Client: A tryptophan, one of an adjacent pair, stands out at this site on the chaperone TorD from Alteromonadales. I have a 72-residue minibinder to compare with its variants.

The target is: MQDKQLIEIRATIFWWFSTLLSKELSKEQFNAYINQQGATLLDQLALEPLLAKSVSAIKQSLAKLNIHKHPYIECKVEFSQLFLMDNKNGAPPYASIYLSNEELMFQQAHDEMVALLKKQGLAVIEDFNEPADHIAIQLDYLGNLVLSSLNAPDPKRASAEQLEFIQHRVLNWLPLLLDKMSRCDNSGFYQGICQLLYKYLLLDVSLLKEDINAL

The starting binder is: ESLEEDAFLHDGNVTPREEMIIPALRAFFSFVLDDPEEVERALDEYGPKVRELHKENPGLSLIQLLAEVLSR

Modelled complex:
Amino acid sequence: MQDKQLIEIRATIFWWFSTLLSKELSKEQFNAYINQQGATLLDQLALEPLLAKSVSAIKQSLAKLNIHKHPYIECKVEFSQLFLMDNKNGAPPYASIYLSNEELMFQQAHDEMVALLKKQGLAVIEDFNEPADHIAIQLDYLGNLVLSSLNAPDPKRASAEQLEFIQHRVLNWLPLLLDKMSRCDNSGFYQGICQLLYKYLLLDVSLLKEDINAL
Amino acid sequence: ESLEEDAFLHDGNVTPREEMIIPALRAFFSFVLDDPEEVERALDEYGPKVRELHKENPGLSLIQLLAEVLSR
Repeated sequence: MQDKQLIEIRATIFWWFSTLLSKELSKEQFNAYINQQGATLLDQLALEPLLAKSVSAIKQSLAKLNIHKHPYIECKVEFSQLFLMDNKNGAPPYASIYLSNEELMFQQAHDEMVALLKKQGLAVIEDFNEPADHIAIQLDYLGNLVLSSLNAPDPKRASAEQLEFIQHRVLNWLPLLLDKMSRCDNSGFYQGICQLLYKYLLLDVSLLKEDINAL
Repeated sequence: ESLEEDAFLHDGNVTPREEMIIPALRAFFSFVLDDPEEVERALDEYGPKVRELHKENPGLSLIQLLAEVLSR
């Protein structure tokens, strides 16, 4: 149903989101966004009307960071305060915190992601010591799932598998992450990235439903 | 503009499957290079090297493998 270029672009976009949410930006990456030299993908996403306000909010957040004496350091501090703190003080970016009654790591969502990765012959790299239900790992998995549809013998089943993952493994908790992040004092950069991801996933759900229902 | 500058935007945390290395590199090169002929030349030059390095380093991501190949 989808052409080859669209599949490749979708995979790349999910990997891009994963990179932004997996670790702090390097100084070079941060400067590229501040100087608008590395923001070509943001500008392309803004062409979609549903995404345009989210892209604008991200750019406004970068302007807020840029009024600080050391904007790069402020951005690094925000990553740590949002994503590397405990549930009381931040917004940990893994599903088990939001889906388990005990708000603990390594629960059912983690175990299910480990099983999905193993089924696809994938593994978390050795240097990434976070649970497998971390949003960055889920997005890396999704990008791989999207790309593997290039060779799928049943394209509608491939689209259904992607839709199932998005709805039941990511969208089931991403709104809770966003709500938690909105209660943290920050510039809004990572809030904007996660909002953009949410809206992009809603577009992708619509695309996949059309693929499944096409004759 | 250069492959090395754009590689910092795609720092994966999941290892690749061998059969998906070339498709994944094509997706990456198509994103960072505008010219389809340039994409194919990059695939021809770096694709086999990344696959070989992957066999020796199964714990690395695609971007880690590519960065090592480009540094040589």

Consultant: The structures, and every verdict on whether binding rises, falls or holds, are computed rather than measured. Each design is compared with the best so far, the reference.

Client: Does T15K enhance affinity over the start?

Consultant: No, predicted affinity is greatly diminished. In the binder's loop, T15 hydrogen-bonds to the backbone of target A123 through both its backbone and its hydroxyl. The lysine design has no reliable pose, but losing that hydroxyl is a plausible cause.

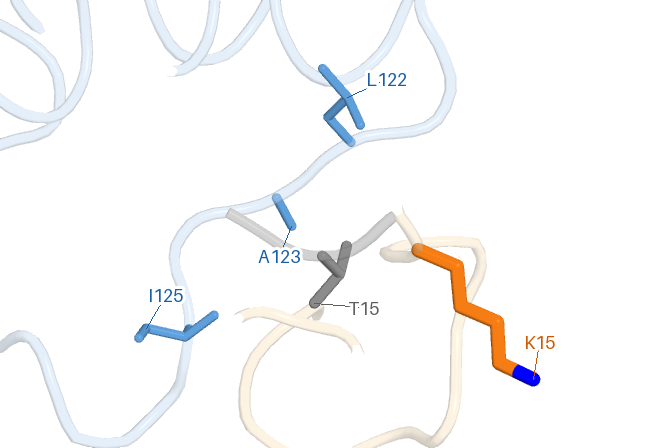
T15K beside target L122, A123 and I125, with the old side chain gray, the new one orange and target residues blue. Each close-up shows one of several predicted models, with close polar atoms joined by dashes; the discussion ignores those that don't recur across predictions.

Client: Is binding lost with T15I?

Consultant: Yes, predicted binding declines. Isoleucine keeps threonine's branched shape but cannot make its side-chain bond to target A123. The pose is uncertain, though the result suggests shape alone is insufficient.

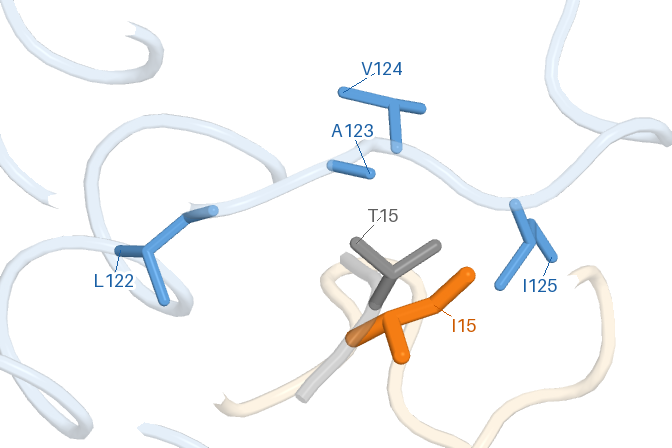
T15I beside target L122, A123, V124 and I125.

Client: Would G12R with V14M hurt how the binder sticks?

Consultant: Yes, it's predicted to hurt badly. In the loop, G12 grazes target I125 and D140, while V14 nestles among target L117, L122, I137 and D140. Either larger side chain might crowd the site, but no dependable structure shows which.

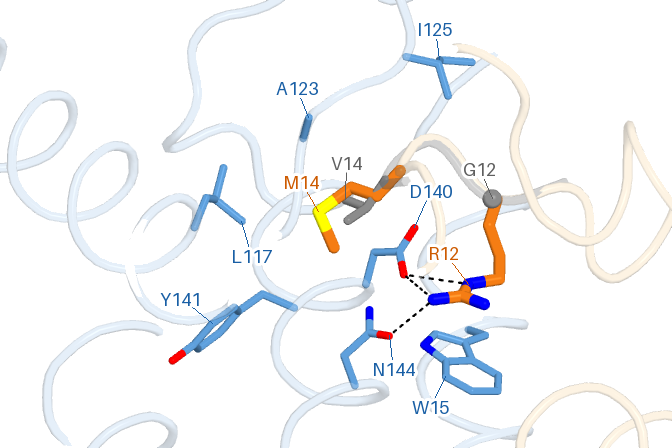
G12R and V14M among target W15, L117, I125 and D140.

Client: Do G12Y and N13F strengthen or weaken the complex?

Consultant: Neither, by prediction. Y12 reaches target W15. F13 gives up asparagine's hydrogen bond to target S22, rests against T19, S22 and F128, and keeps the backbone bonds to I125 and D140. Gains and losses may cancel, and the start remains the reference.

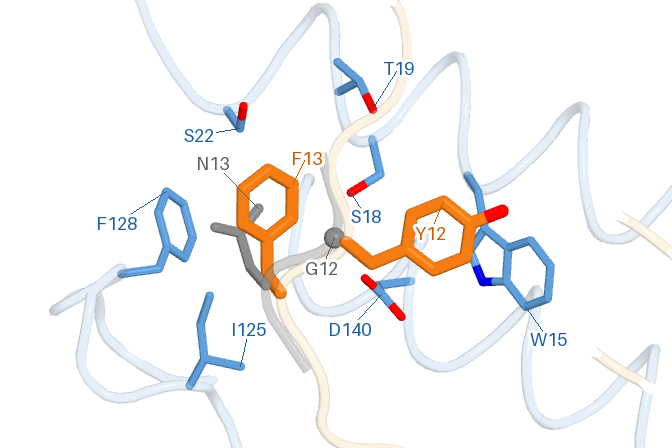
G12Y and N13F with target W15, T19, S22 and F128.

Client: Does combining F8H, R26N and F31L enhance affinity?

Consultant: No, computed affinity falls steeply, leaving no trustworthy pose. F8, in the first helix, contacts target Q29, and F31, in the second, contacts target T12 and L41. Reduced packing may outweigh any relief from removing R26's positive charge near target K4.

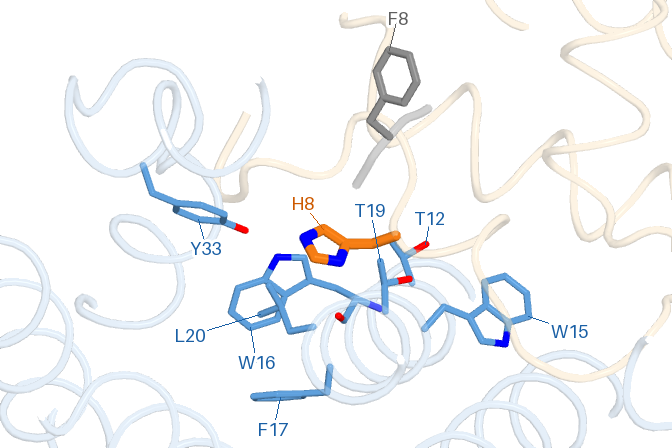
F8H laid onto the earlier pose, with target W16, T19, L20 and Y33.

Client: Is binding lost with E1M, H10F and N13T?

Consultant: No, a large gain is predicted, and this becomes the reference. Loop residue H10 touches only target W16, whereas F10 spreads its nonpolar ring across T12, W15 and W16. T13 trades the hydrogen bond with target S22 for one with D140, and adds packing against A136 and I137. M1 only brushes target T40, and binder V14 loses some packing. The changes at 10 and 13 look the likeliest contributors, though neither is isolated.

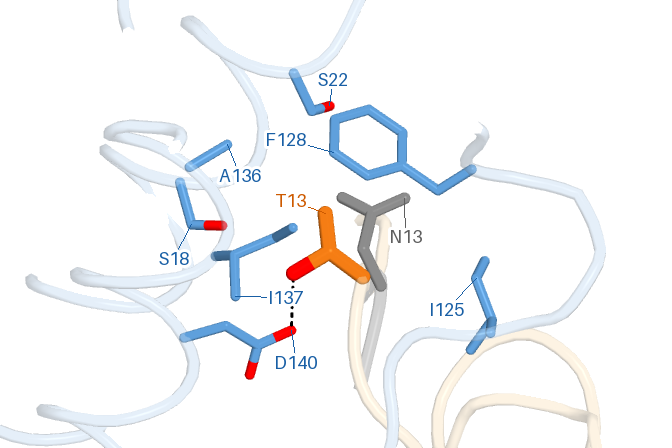
N13T with target S22, I125, F128, A136, I137 and D140.

Client: Would P16E with A24L hurt?

Consultant: Yes, it's predicted to hurt severely. Loop residue P16 skims target L122, and A24, in the second helix, skims target W15 and L147. Without a credible pose, I can only infer that the loop needs proline's rigidity or that leucine lacks room.

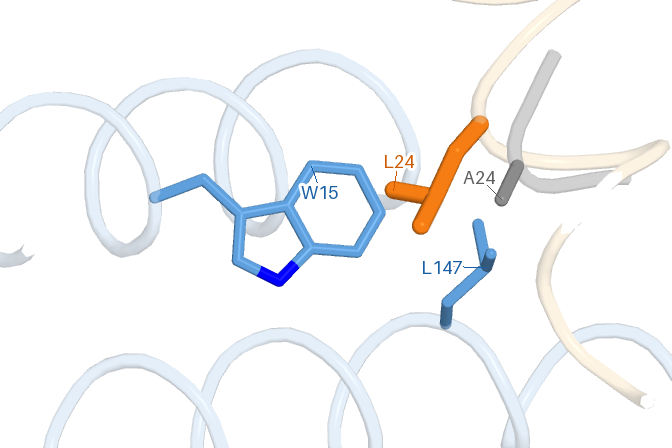
A24L laid onto the earlier pose, beside target W15 and L147.

Client: Does F8L strengthen or weaken the complex?

Consultant: It strengthens the modelled complex and is carried forward. L8 keeps the packing against target E28 and Q29 and the backbone bond to Q29, but no longer reaches A32. Leucine generally suits a helix, though the contacts themselves don't explain the gain.

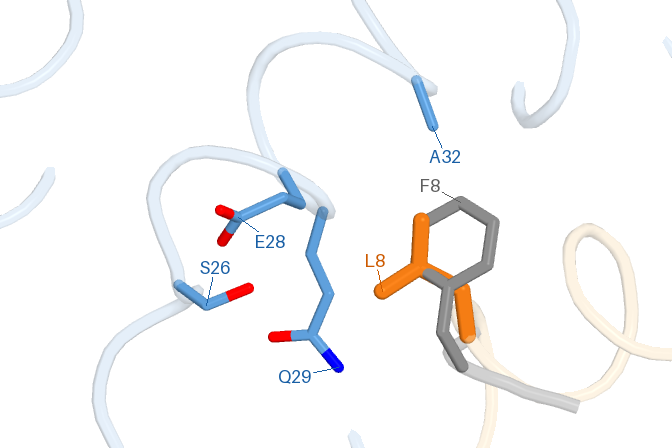
F8L beside target S26, E28, Q29 and A32.

Client: Does M1N with V14N enhance affinity over that reference?

Consultant: No, expected affinity is much diminished, and the binder's placement is unclear. M1 has no steady contact here, while V14 lies against target A123 and D140. A polar amide probably suits that snug position poorly.

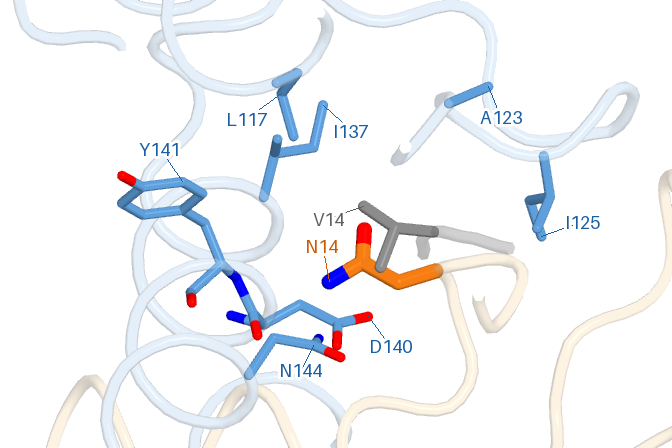
V14N laid onto the earlier pose, among target L117, A123, I137 and D140.

Client: Is binding lost with L8N, L9N and P23M?

Consultant: Yes, predicted binding drops sharply. The leucines meet target E28, Q29 and Y33, while P23 lightly touches target L147. Asparagines could cost the first helix both packing and stability, but the pose is unresolved and methionine may share the blame.

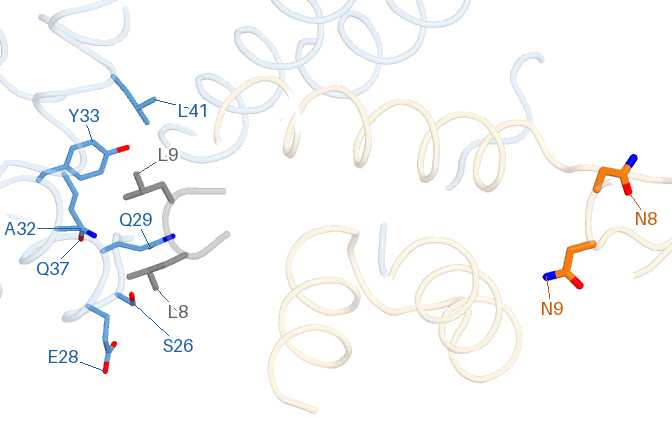
L8N and L9N laid onto the earlier pose, with target E28, Q29 and Y33.

Client: Would T15W with R26K hurt?

Consultant: Yes, it's expected to hurt considerably, with no settled pose. R26K keeps a positive charge at the position near target K4. Tryptophan removes the hydroxyl bonded to target A123 and adds bulk where T15 meets target I125, making it the likelier cause.

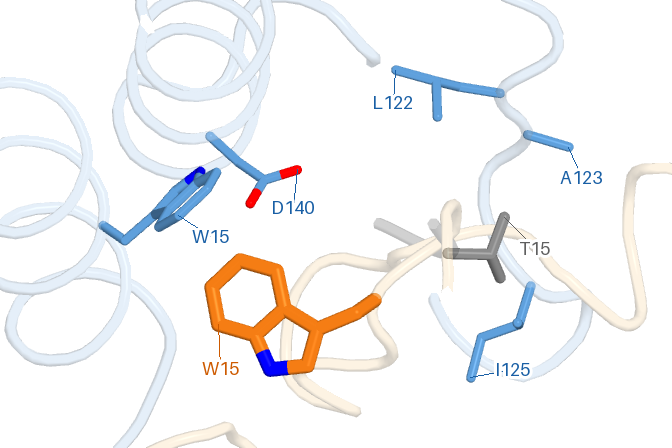
T15W with target L122, A123, I125 and D140.

Client: Do L9V and T15R strengthen or weaken the complex?

Consultant: They weaken it greatly in the prediction, and the new contacts are uncertain. The shorter valine may fall short of target Y33, and arginine again removes the hydroxyl that bonds to target A123.

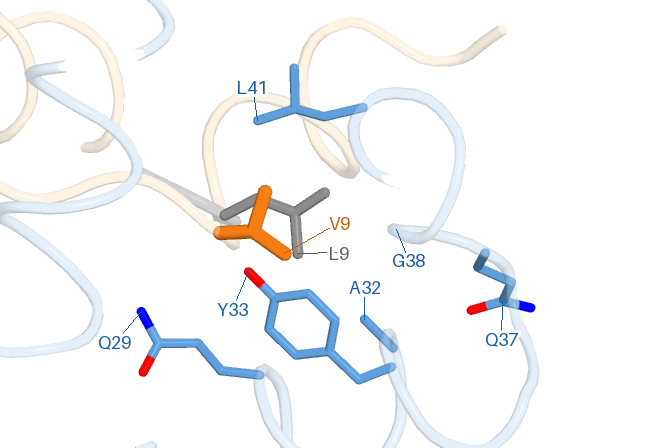
L9V with target Q29, A32, Y33 and L41.

Client: Does D11T enhance affinity?

Consultant: No, predicted affinity is comparable, so D11 stays. Threonine keeps this loop position's packing and backbone bond with target T19 but loses the salt bridge to target K23, which therefore seems dispensable.

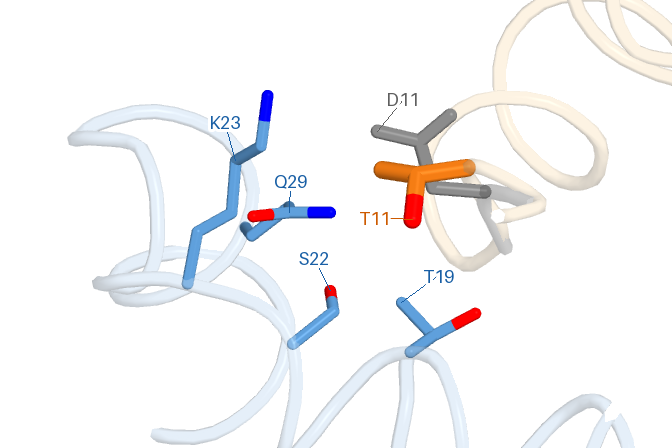
D11T beside target T19, S22, K23 and Q29.

Client: Is binding lost with D6M and I63F?

Consultant: No, predicted binding improves, and both changes join the reference. I63, in the fourth helix, has no steady target contact, whereas F63 reaches target W15. That aromatic packing is a plausible explanation. Position 6 makes no lasting contact either way, but methionine could help by stabilizing the first helix.

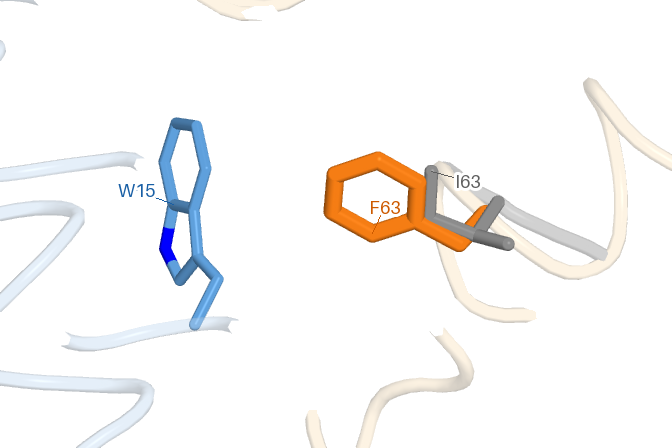
I63F beside target W15.

Client: Would E5R, L8K and F10A hurt?

Consultant: Yes, they're predicted to hurt a great deal. Alanine gives up F10's packing against target T12, W15 and W16, and binder L9 loses target Y33. K8 gains a salt bridge to target E28, while position 5 stays marginal. The lost nonpolar contact probably outweighs the new charge pair.

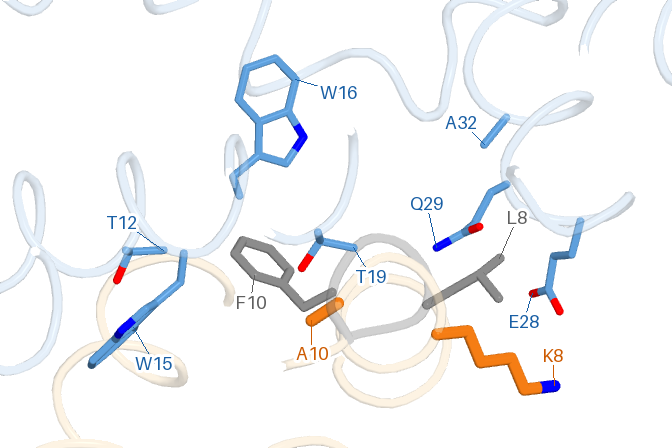
F10A and L8K with target T12, W15, W16, E28 and Q29.

Client: Do M6E, P23L and F31N strengthen or weaken the complex?

Consultant: They weaken the computed complex drastically, leaving no convincing pose. M6 and P23 have little or no target contact, whereas F31 covers target I9, T12 and L41. Asparagine facing that largely nonpolar patch is my main suspect, though replacing proline could also alter the second helix.

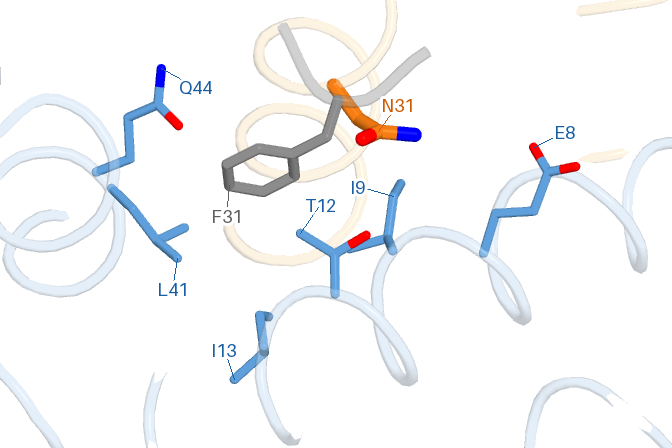
F31N with target I9, T12, I13 and L41.

Client: Does M1N alone enhance affinity?

Consultant: No, it's predicted to be comparable, so M1 stays. In this reference M1 touches target Q37, and asparagine drops that contact at no apparent cost. This points to V14N as the damaging change in their earlier pairing.

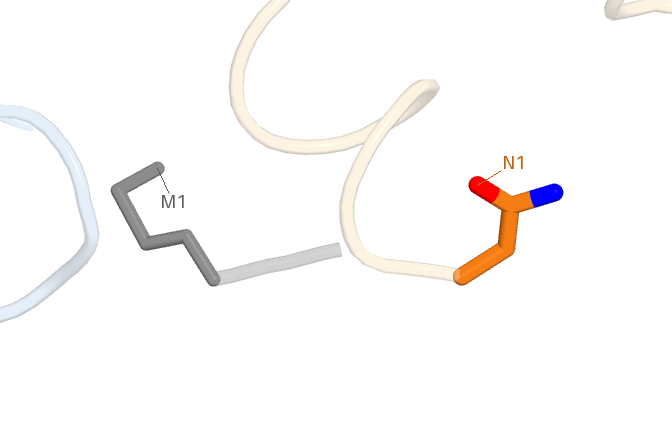
M1N with the old binder laid onto the new pose and no target residue close enough to draw.

Client: Which design is best overall?

Consultant: The one carrying E1M, D6M, F8L, H10F, N13T and I63F. It is predicted to bind far better than the start, with a confidently modelled interface.

Its sequence is: MSLEEMALLFDGTVTPREEMIIPALRAFFSFVLDDPEEVERALDEYGPKVRELHKENPGLSLFQLLAEVLSR

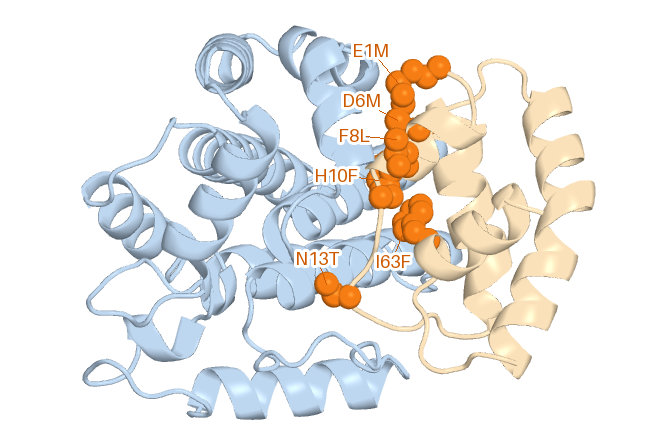
The whole final complex, with the target pale blue, the binder pale orange and side chains that differ from the start as orange spheres.

Client: So what does this target want from a binder?

Consultant: The predictions favor a loop that pairs its backbone with target A123 and I125. That loop does best with threonine at 13 bonding to target D140, a compact nonpolar valine at 14, and threonine at 15 offering its hydroxyl to target A123. They also favor phenylalanines at binder 10 and 63 around target W15, leucines at 8 and 9 against target Q29 and Y33, and phenylalanine at 31 over target I9, T12 and L41. Many of these preferences rest on changes made together.

Binder positions 1 and 11 each tolerate the one substitution seen. The predictions argue against replacing binder T15 and, less directly, against enlarging V14 or A24, shrinking F10, or putting polar side chains at 8, 9, 14 or 31.